# Side-chain replacements in a minibinder against a Vibrio CPXCG protein

The starting design was an 85-residue helical minibinder, modelled against a CPXCG motif-containing cysteine-rich protein from Vibrio. All structures and outcomes here were predicted by computation, not measured in experiments.

Target sequence, possibly one domain of the protein: MKKMIGRTIECPHCGHHVPVSFDTSLGSEEFYDDCPACCNPIHFNLNVDEQNNDVDIYVDADDEQYF

Starting design: SAYERRAIRVIKMVRRLMLIAEKAKANWDNLSRKKRRKVKKLLRRMIRIIERTLRKYMGKSSLFYEAARMFRRAKRFAEENVLNQ

The two are predicted to dock like this:
């Protein structure tokens, strides 16, 4: 599995297609990062399955605080 | 390094936590009850994620110590001005 992977996600707040890179070398992570278009926080869930060489990425806006 | 990249992300999250808390404090009286609940849930989740990350990686880079110092200040501000309101 590549350590750095790229994905395009759709911002759950504004719909902008955001290219993102993830470092999978330390396994799964949960974090927030800002949408570059609308600046609202996106909740990211990166799930790394090293045994099956799989990566799953889920995003949501379930804590919808817009500024 | 991977640890340093993770630390930089945590520092960014801490800065964002502080900014969100500051904005919520400044606008508190104008927020609906629903919006107040959503802001609190967001801040609580961000705090939980930051704490878990710091607990997991403390000692892996000096940047995590910096993140922890910044986080303690931001968490106190959020608790005193938003979460405990």
């Amino acid at each position: 599995m590549k350590k750095m992977i790229g994905r395009t996600i759709e911002c759950p707040h504004c719909g902008h297609h955001v290219p993102v890179s993830f470092d999978t070398s330390l396994g799964s992570e949960e974090f927030y990062d800002d949408c570059p278009a609308c600046c609202n926080p996106i909740h990211f869930n990166l799930n790394v399955d090293e045994q099956n060489n799989d990566v799953d990425i889920y995003v949501d806006a379930d804590d919808e605080q817009y500024f | 390094s991977a640890y340093e990249r993770r630390a930089i992300r945590v520092i960014k999250m801490v800065r964002r936590l502080m900014l969100i808390a500051e904005k919520a404090k400044a606008n508190w009286d104008n927020l609906s009850r629903k919006k107040r609940r959503k802001v609190k849930k967001l801040l609580r989740r961000m705090i939980r994620i930051i704490e878990r990350t710091l607990r997991k990686y403390m000692g892996k880079s000096s940047l995590f110590y910096e993140a922890a110092r910044m986080f303690r200040r931001a968490k106190r501000f959020a608790e005193e001005n938003v979460l405990n309101q």

The binder sat on the target through its first two helices. From helix 1, R5, R6, R9, K12 and R16 formed salt bridges with the target's D23, E29, D33 and D34. From helix 2, L42, R45, M46 and I49 surrounded target Y32, while binder A2, Y3 and Y57 gathered around L26 in a target loop. Each step was made on the working design, the best one up to that point, and compared with it.

## Step 1: K35Q, K41N and I49Y

In helix 2, K35 grazed target Q65 and Y66, K41 grazed D63, and I49 lay against E30 and Y32. The triple replacement ranked lower and was dropped. Q35 rested on target Y66, N41 made no lasting contact, and Y49 traded Y32 for E29 and a hydrogen bond to the E30 backbone. Helix 1 contacts also shifted, and no single replacement could be blamed.

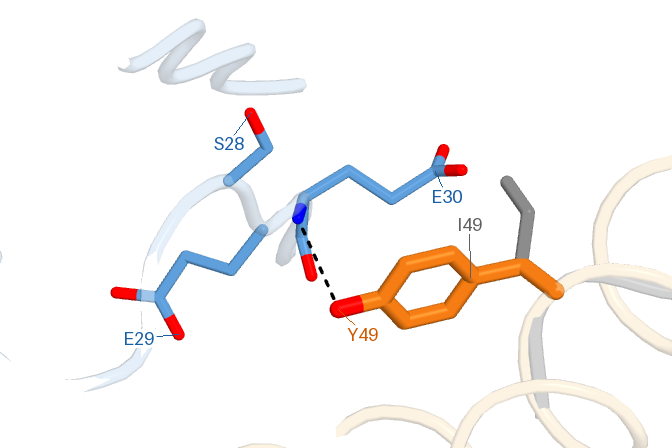
I49Y near target S28, E29 and E30, with the old binder laid onto the new pose (old side chain gray, new orange, target residues blue). Dashes in these pictures mark polar contacts in a single prediction; the text counts only contacts that most of the models share.

## Step 2: R9I, M13Q and M46Q

Binder R9 paired with target E29 and, like M13, touched F31; M46 touched Y32. The variant came out behind in the prediction. All three new side chains still met the target's aromatic rings, but I9 could not form a salt bridge, and binder R5 lost its own to D23. Lost charge pairing may have contributed.

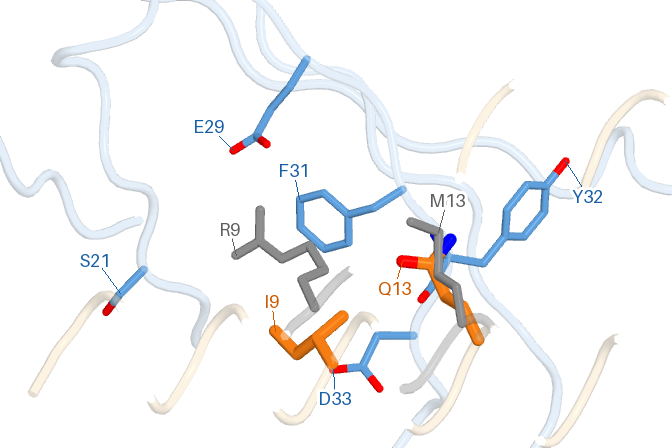
R9I and M13Q with target S21, E29, F31, Y32 and D33.

## Step 3: L42K

L42, on helix 2, rested against target Y32. Lysine was predicted to improve binding and entered the working design. K42 lay along target P41 and formed a salt bridge with D62, while binder V39 gained contact with Y66. Lysine probably suited this acidic edge because it offered a charged tip as well as a greasy stem.

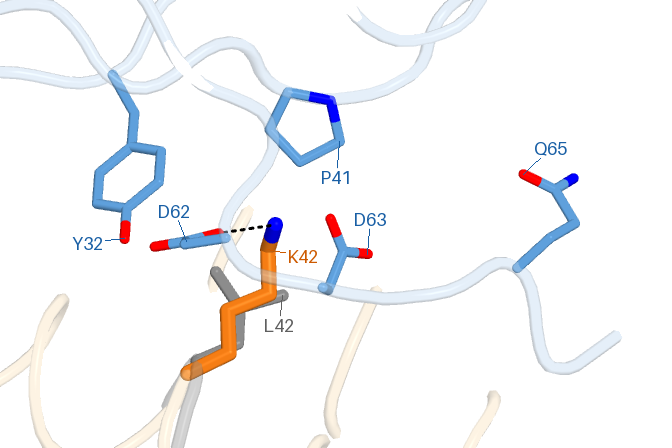
L42K with target Y32, P41, D62, D63 and Q65.

## Step 4: R6S

In helix 1, R6 leaned on target L26 and formed a salt bridge with E29. Serine scored below it and was not kept. S6 held no steady contact, binder A2 and Y3 left target L26, and R5 lost its bridge to D23. The long arginine seemed to help seat this end of the helix.

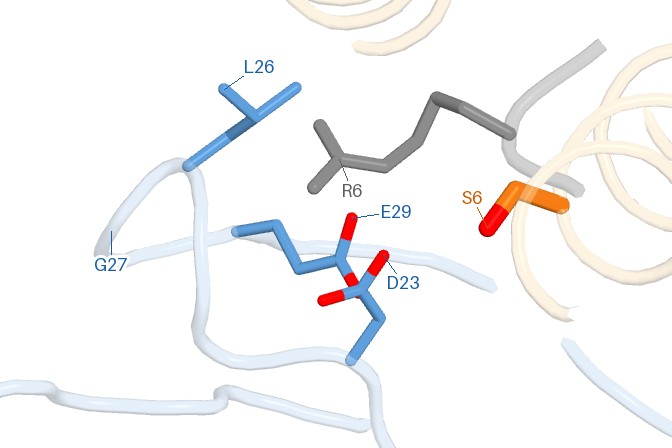
R6S with target D23, L26, G27 and E29.

## Step 5: R45K

R45, on helix 2, touched target Y32, hydrogen-bonded to H43 and paired with D60 and D62. Lysine brought a predicted gain and was carried forward. K45 kept the H43 and D62 interactions, and binder K42 now reached Y32. The smaller cationic head may have left its neighbor room to settle.

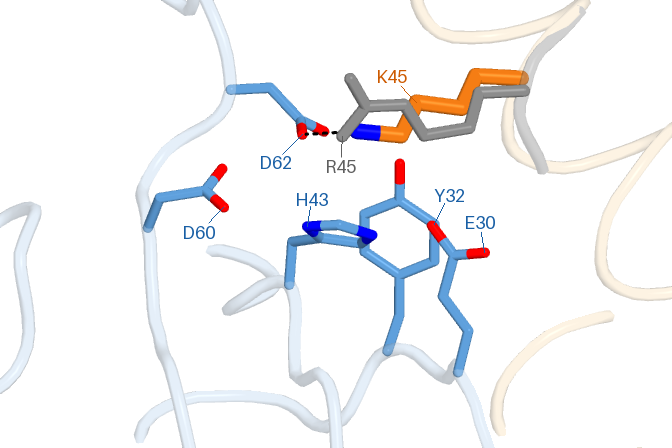
R45K with target E30, Y32, H43, D60 and D62.

## Step 6: R9Y, K45L and Y57K

Binder R9 engaged target E29 and F31, K45 engaged H43 and D62, and Y57 covered L26. This variant ranked far lower. It could not be placed reliably on the target, so its contacts were unknown. Removing charges that faced acids while adding one beside a leucine was a plausible cause.

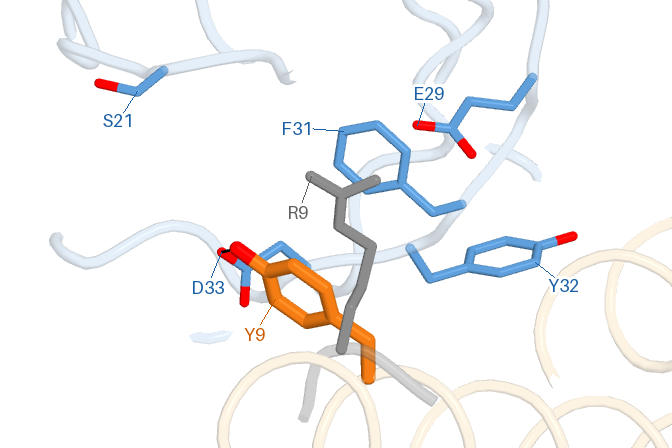
R9Y with target S21, E29, F31, Y32 and D33.

## Step 7: I11F, K25R and F71Y

I11 and K25 in helix 1 and F71 in helix 3 had no lasting target contact. Their replacements came out ahead in the prediction, and all were kept. The new residues also stayed off the target, but binder R6 and R9 gained hydrogen bonds to the backbones of target S28 and S21, respectively. Altered packing within the binder may have adjusted helix 1, though no replacement could be credited alone.

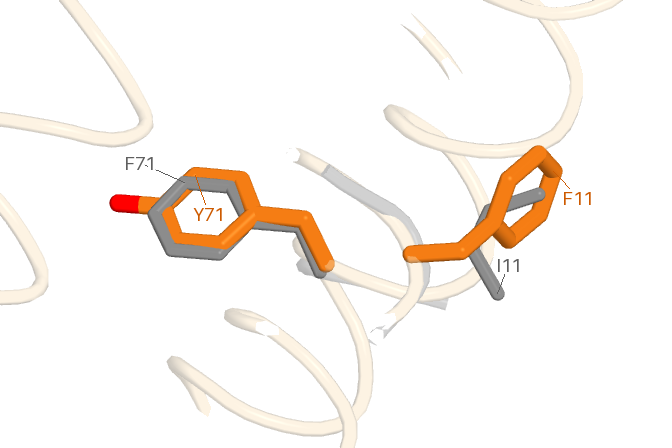
I11F and F71Y, with no target residue near enough to draw.

## Step 8: I20V

I20, on helix 1, only brushed target Y66 and F67. Valine gave a predicted loss. V20 brushed the same rings, so the contacts did not explain the result.

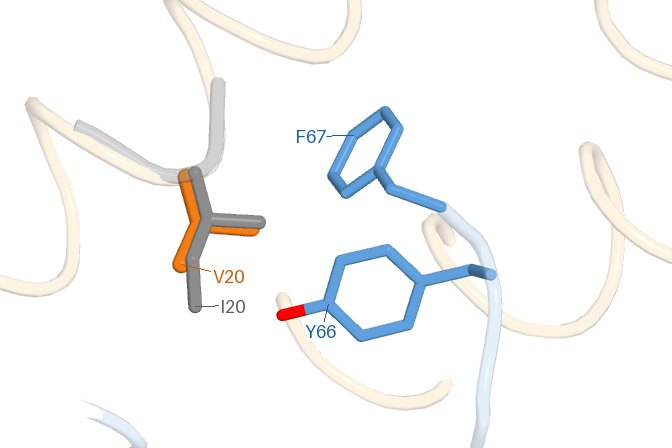
I20V with target Y66 and F67.

## Step 9: K35W, K38E and V39M

K35, K38 and V39 of helix 2 all lay against target Y66. Together the replacements scored far below the working design. W35 stayed on Y66 and M39 reached F67 as well, but E38 scarcely met Y66, and binder A24 lost F67. Repulsion between E38 and the nearby target E64 was one possible cause, and crowding another.

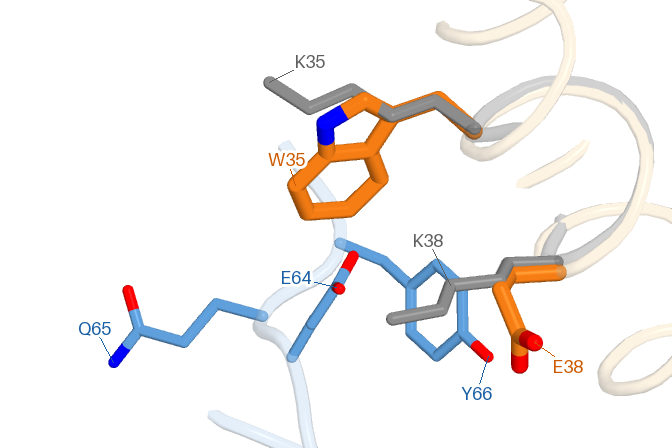
K38E and K35W with target E64, Q65 and Y66.

## Step 10: Y3F, I20L and A24F

Along helix 1, Y3 touched target L26, I20 skimmed Y66 and F67, and A24 sat against F67. The combination was predicted to impair binding greatly. F3 kept L26, L20 lost contact, and F24 met both target rings. A bulky ring in place of alanine may have disturbed the target's tail, but that replacement was not isolated.

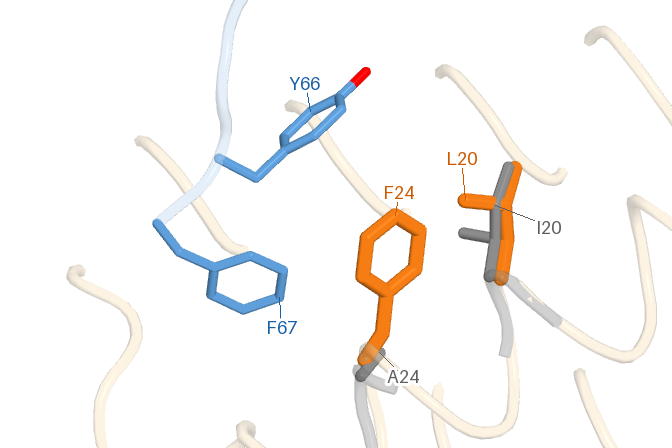
A24F and I20L with target Y66 and F67.

## Step 11: R73E

R73, on helix 3, lay outside the interface. With its charge reversed, the variant ranked about level and was not adopted. E73 also had no target partner, which probably explained the tolerance.

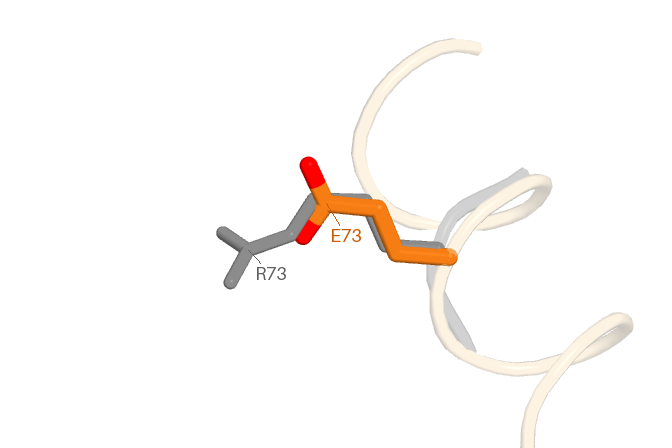
R73E, with no target residue near enough to draw.

## Step 12: I20T

Binder I20 sat at the fringe of target Y66 and F67. Threonine left the prediction essentially unchanged, and isoleucine stayed. T20 rested on Y66. Since the similarly sized valine had ranked lower, size alone did not account for this position.

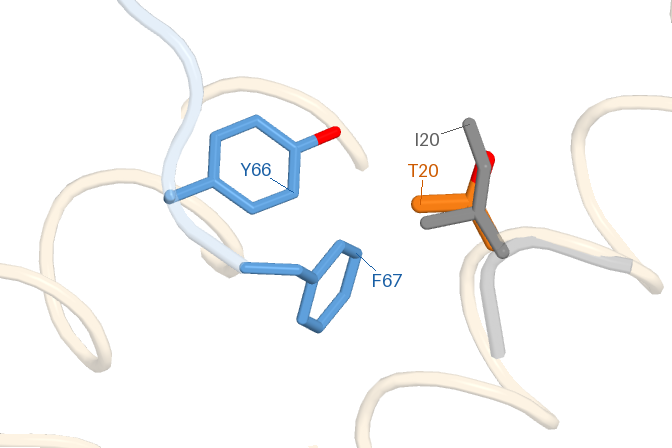
I20T with target Y66 and F67.

## Step 13: Y57D

Y57, on helix 2, lay against target L26. Aspartate came out behind in the prediction. D57 made no stable contact, and binder R6 lost its hydrogen bonds to the backbone of target D23 and G27. A short acid was probably a poor cover for leucine, leaving the loop less well held.

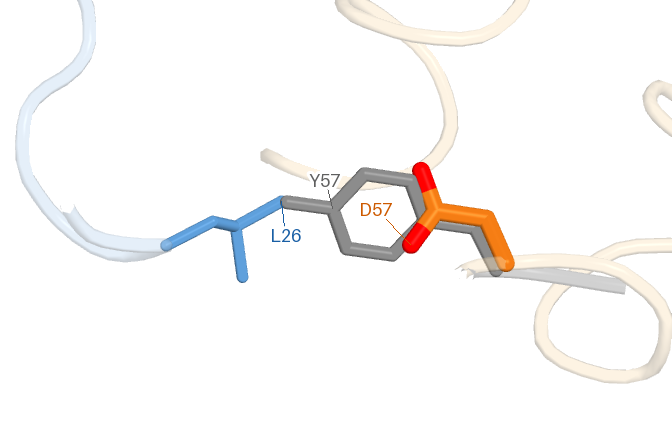
Y57D with target L26.

## Step 14: Y3F

Binder Y3 also flanked target L26. Removing its hydroxyl produced a predicted loss. F3 still touched L26, but binder R6 and R9 lost their bonds to the target backbone at S28 and S21. The hydroxyl's role appeared indirect, since it had shown no hydrogen bond to the target.

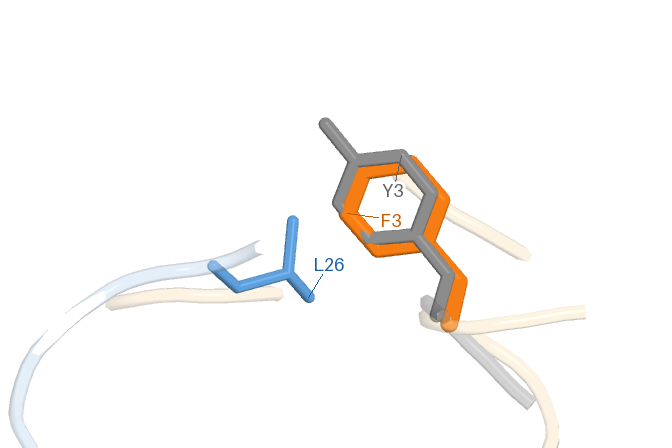
Y3F with target L26.

## Step 15: R9K

Binder R9 bonded to the backbone of target S21, paired with E29 and lay on F31. Lysine ranked far lower. K9 retained E29 and F31 but not S21, and binder R6 lost its backbone bonds to target D23, G27 and S28. Charge alone seemed insufficient: arginine's broad guanidinium group can donate hydrogen bonds to more widely spaced partners.

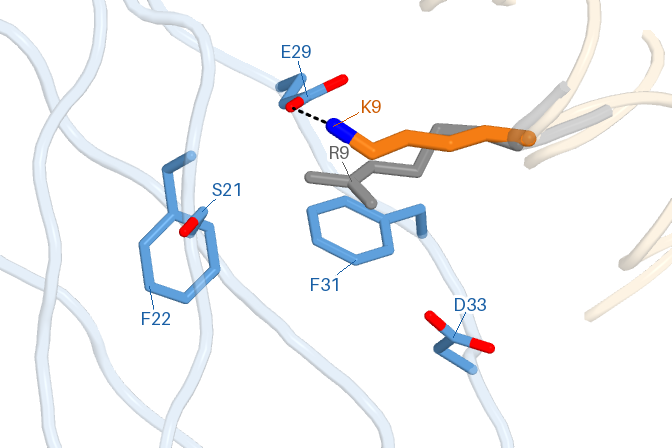
R9K with target S21, F22, E29, F31 and D33.

## Step 16: R6Y, K38F and V39L

Binder R6 held target E29 and the backbone of D23, G27 and S28, while K38 and V39 touched Y66. The predicted loss was large. Y6 hydrogen-bonded to D23 and E29 without a salt bridge, and binder A2 and Y3 left L26. F38 and L39 stayed on target Y66, with L39 adding F67. A looser hold on the loop may have contributed, though the effects could not be separated.

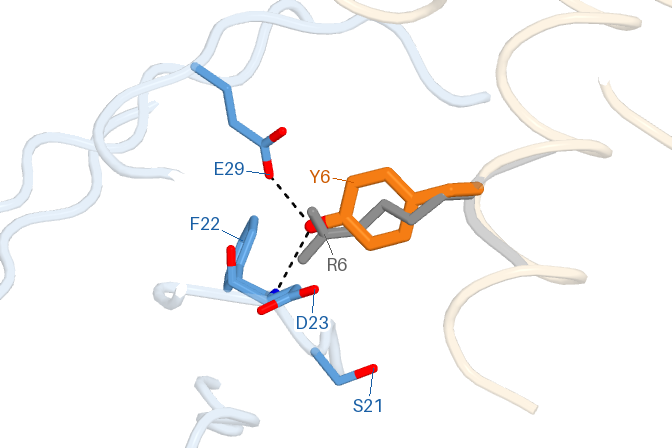
R6Y near target S21, F22, D23 and E29, with the old binder laid onto the new pose.

## Step 17: R6I

Besides its polar contacts, binder R6 lay along target L26 and E29. Isoleucine scored below it. I6 only grazed L26, and binder R9 lost its salt bridge to E29, which gained a hydrogen bond from Y57. A branched hydrocarbon presumably lacked both the reach and the donors for this loop.

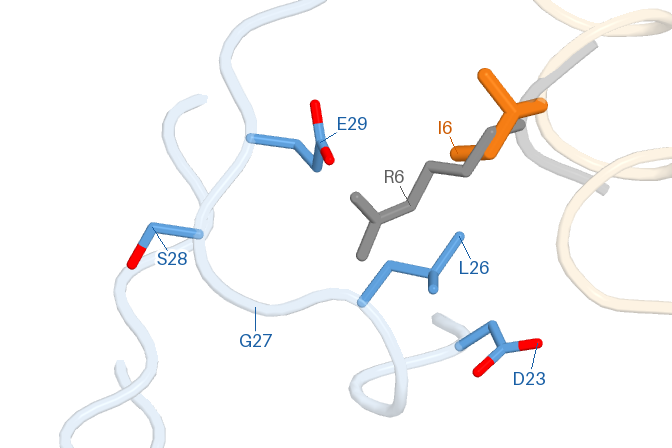
R6I with target D23, L26, G27, S28 and E29.

## Step 18: R6M

Methionine, long but uncharged, replaced binder R6, the partner of target E29 and the adjoining loop. It was predicted to impair binding. M6 made only glancing contact with target E29 and F31, and binder A2 and Y3 came off L26. New salt bridges from binder R9 and K42 did not compensate, suggesting that this site needed arginine's head as well as its length.

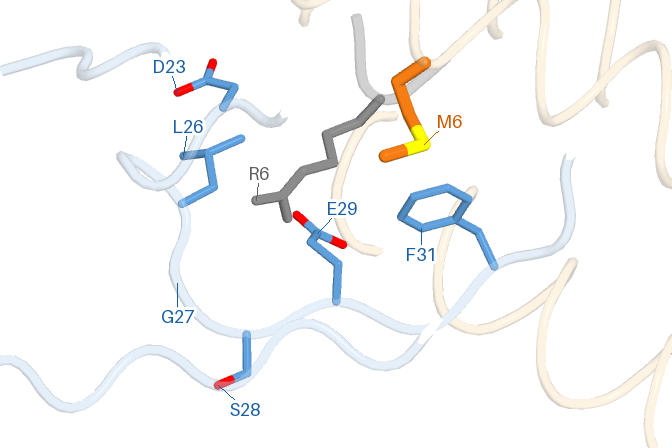
R6M with target D23, L26, G27, S28, E29 and F31.

## Step 19: K23R

K23, on helix 1, rested on target F67. Arginine scored about the same, so lysine was retained. R23 made the same contact, and either long cation seemed able to lie against the ring.

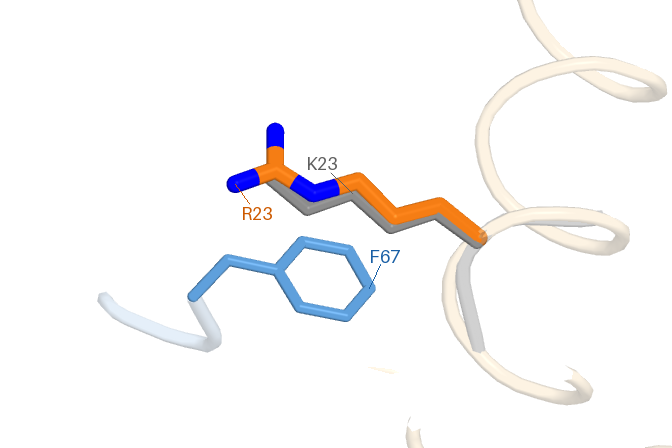
K23R with target F67.

## The resulting design

The best design carried I11F, K25R, L42K, R45K and F71Y. It ranked far higher than the start, and its interface was predicted with confidence.

Final sequence: SAYERRAIRVFKMVRRLMLIAEKARANWDNLSRKKRRKVKKKLRKMIRIIERTLRKYMGKSSLFYEAARMYRRAKRFAEENVLNQ

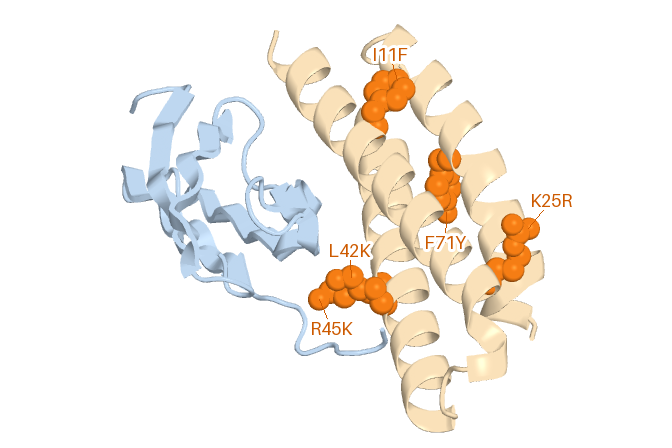
The final complex, with the target pale blue, the binder pale orange and side chains that differ from the start as orange spheres.

## What this target wanted from a binder

The predictions favored long, positively charged side chains facing the target's acids. Arginine was preferred at binder positions 6 and 9, where it paired with target E29 and also hydrogen-bonded to the backbone. Lysine was preferred to leucine at 42 and to arginine at 45, both beside target D62. Tyrosines at 3 and 57 suited target L26.

Binder R5, K12, R16 and R52 supplied further salt bridges, while M13, M46 and I49 covered target Y32, though none was varied alone. Binder A24, K35, K38 and V39 cradled target Y66 and F67, and combinations that added bulk or an acid there ranked far lower.

The predictions argued against uncharged residues at binder position 6, lysine at 9, phenylalanine at 3 and aspartate at 57. Above all, they favored preserving the arginine hydrogen bonds to the target backbone between S21 and S28.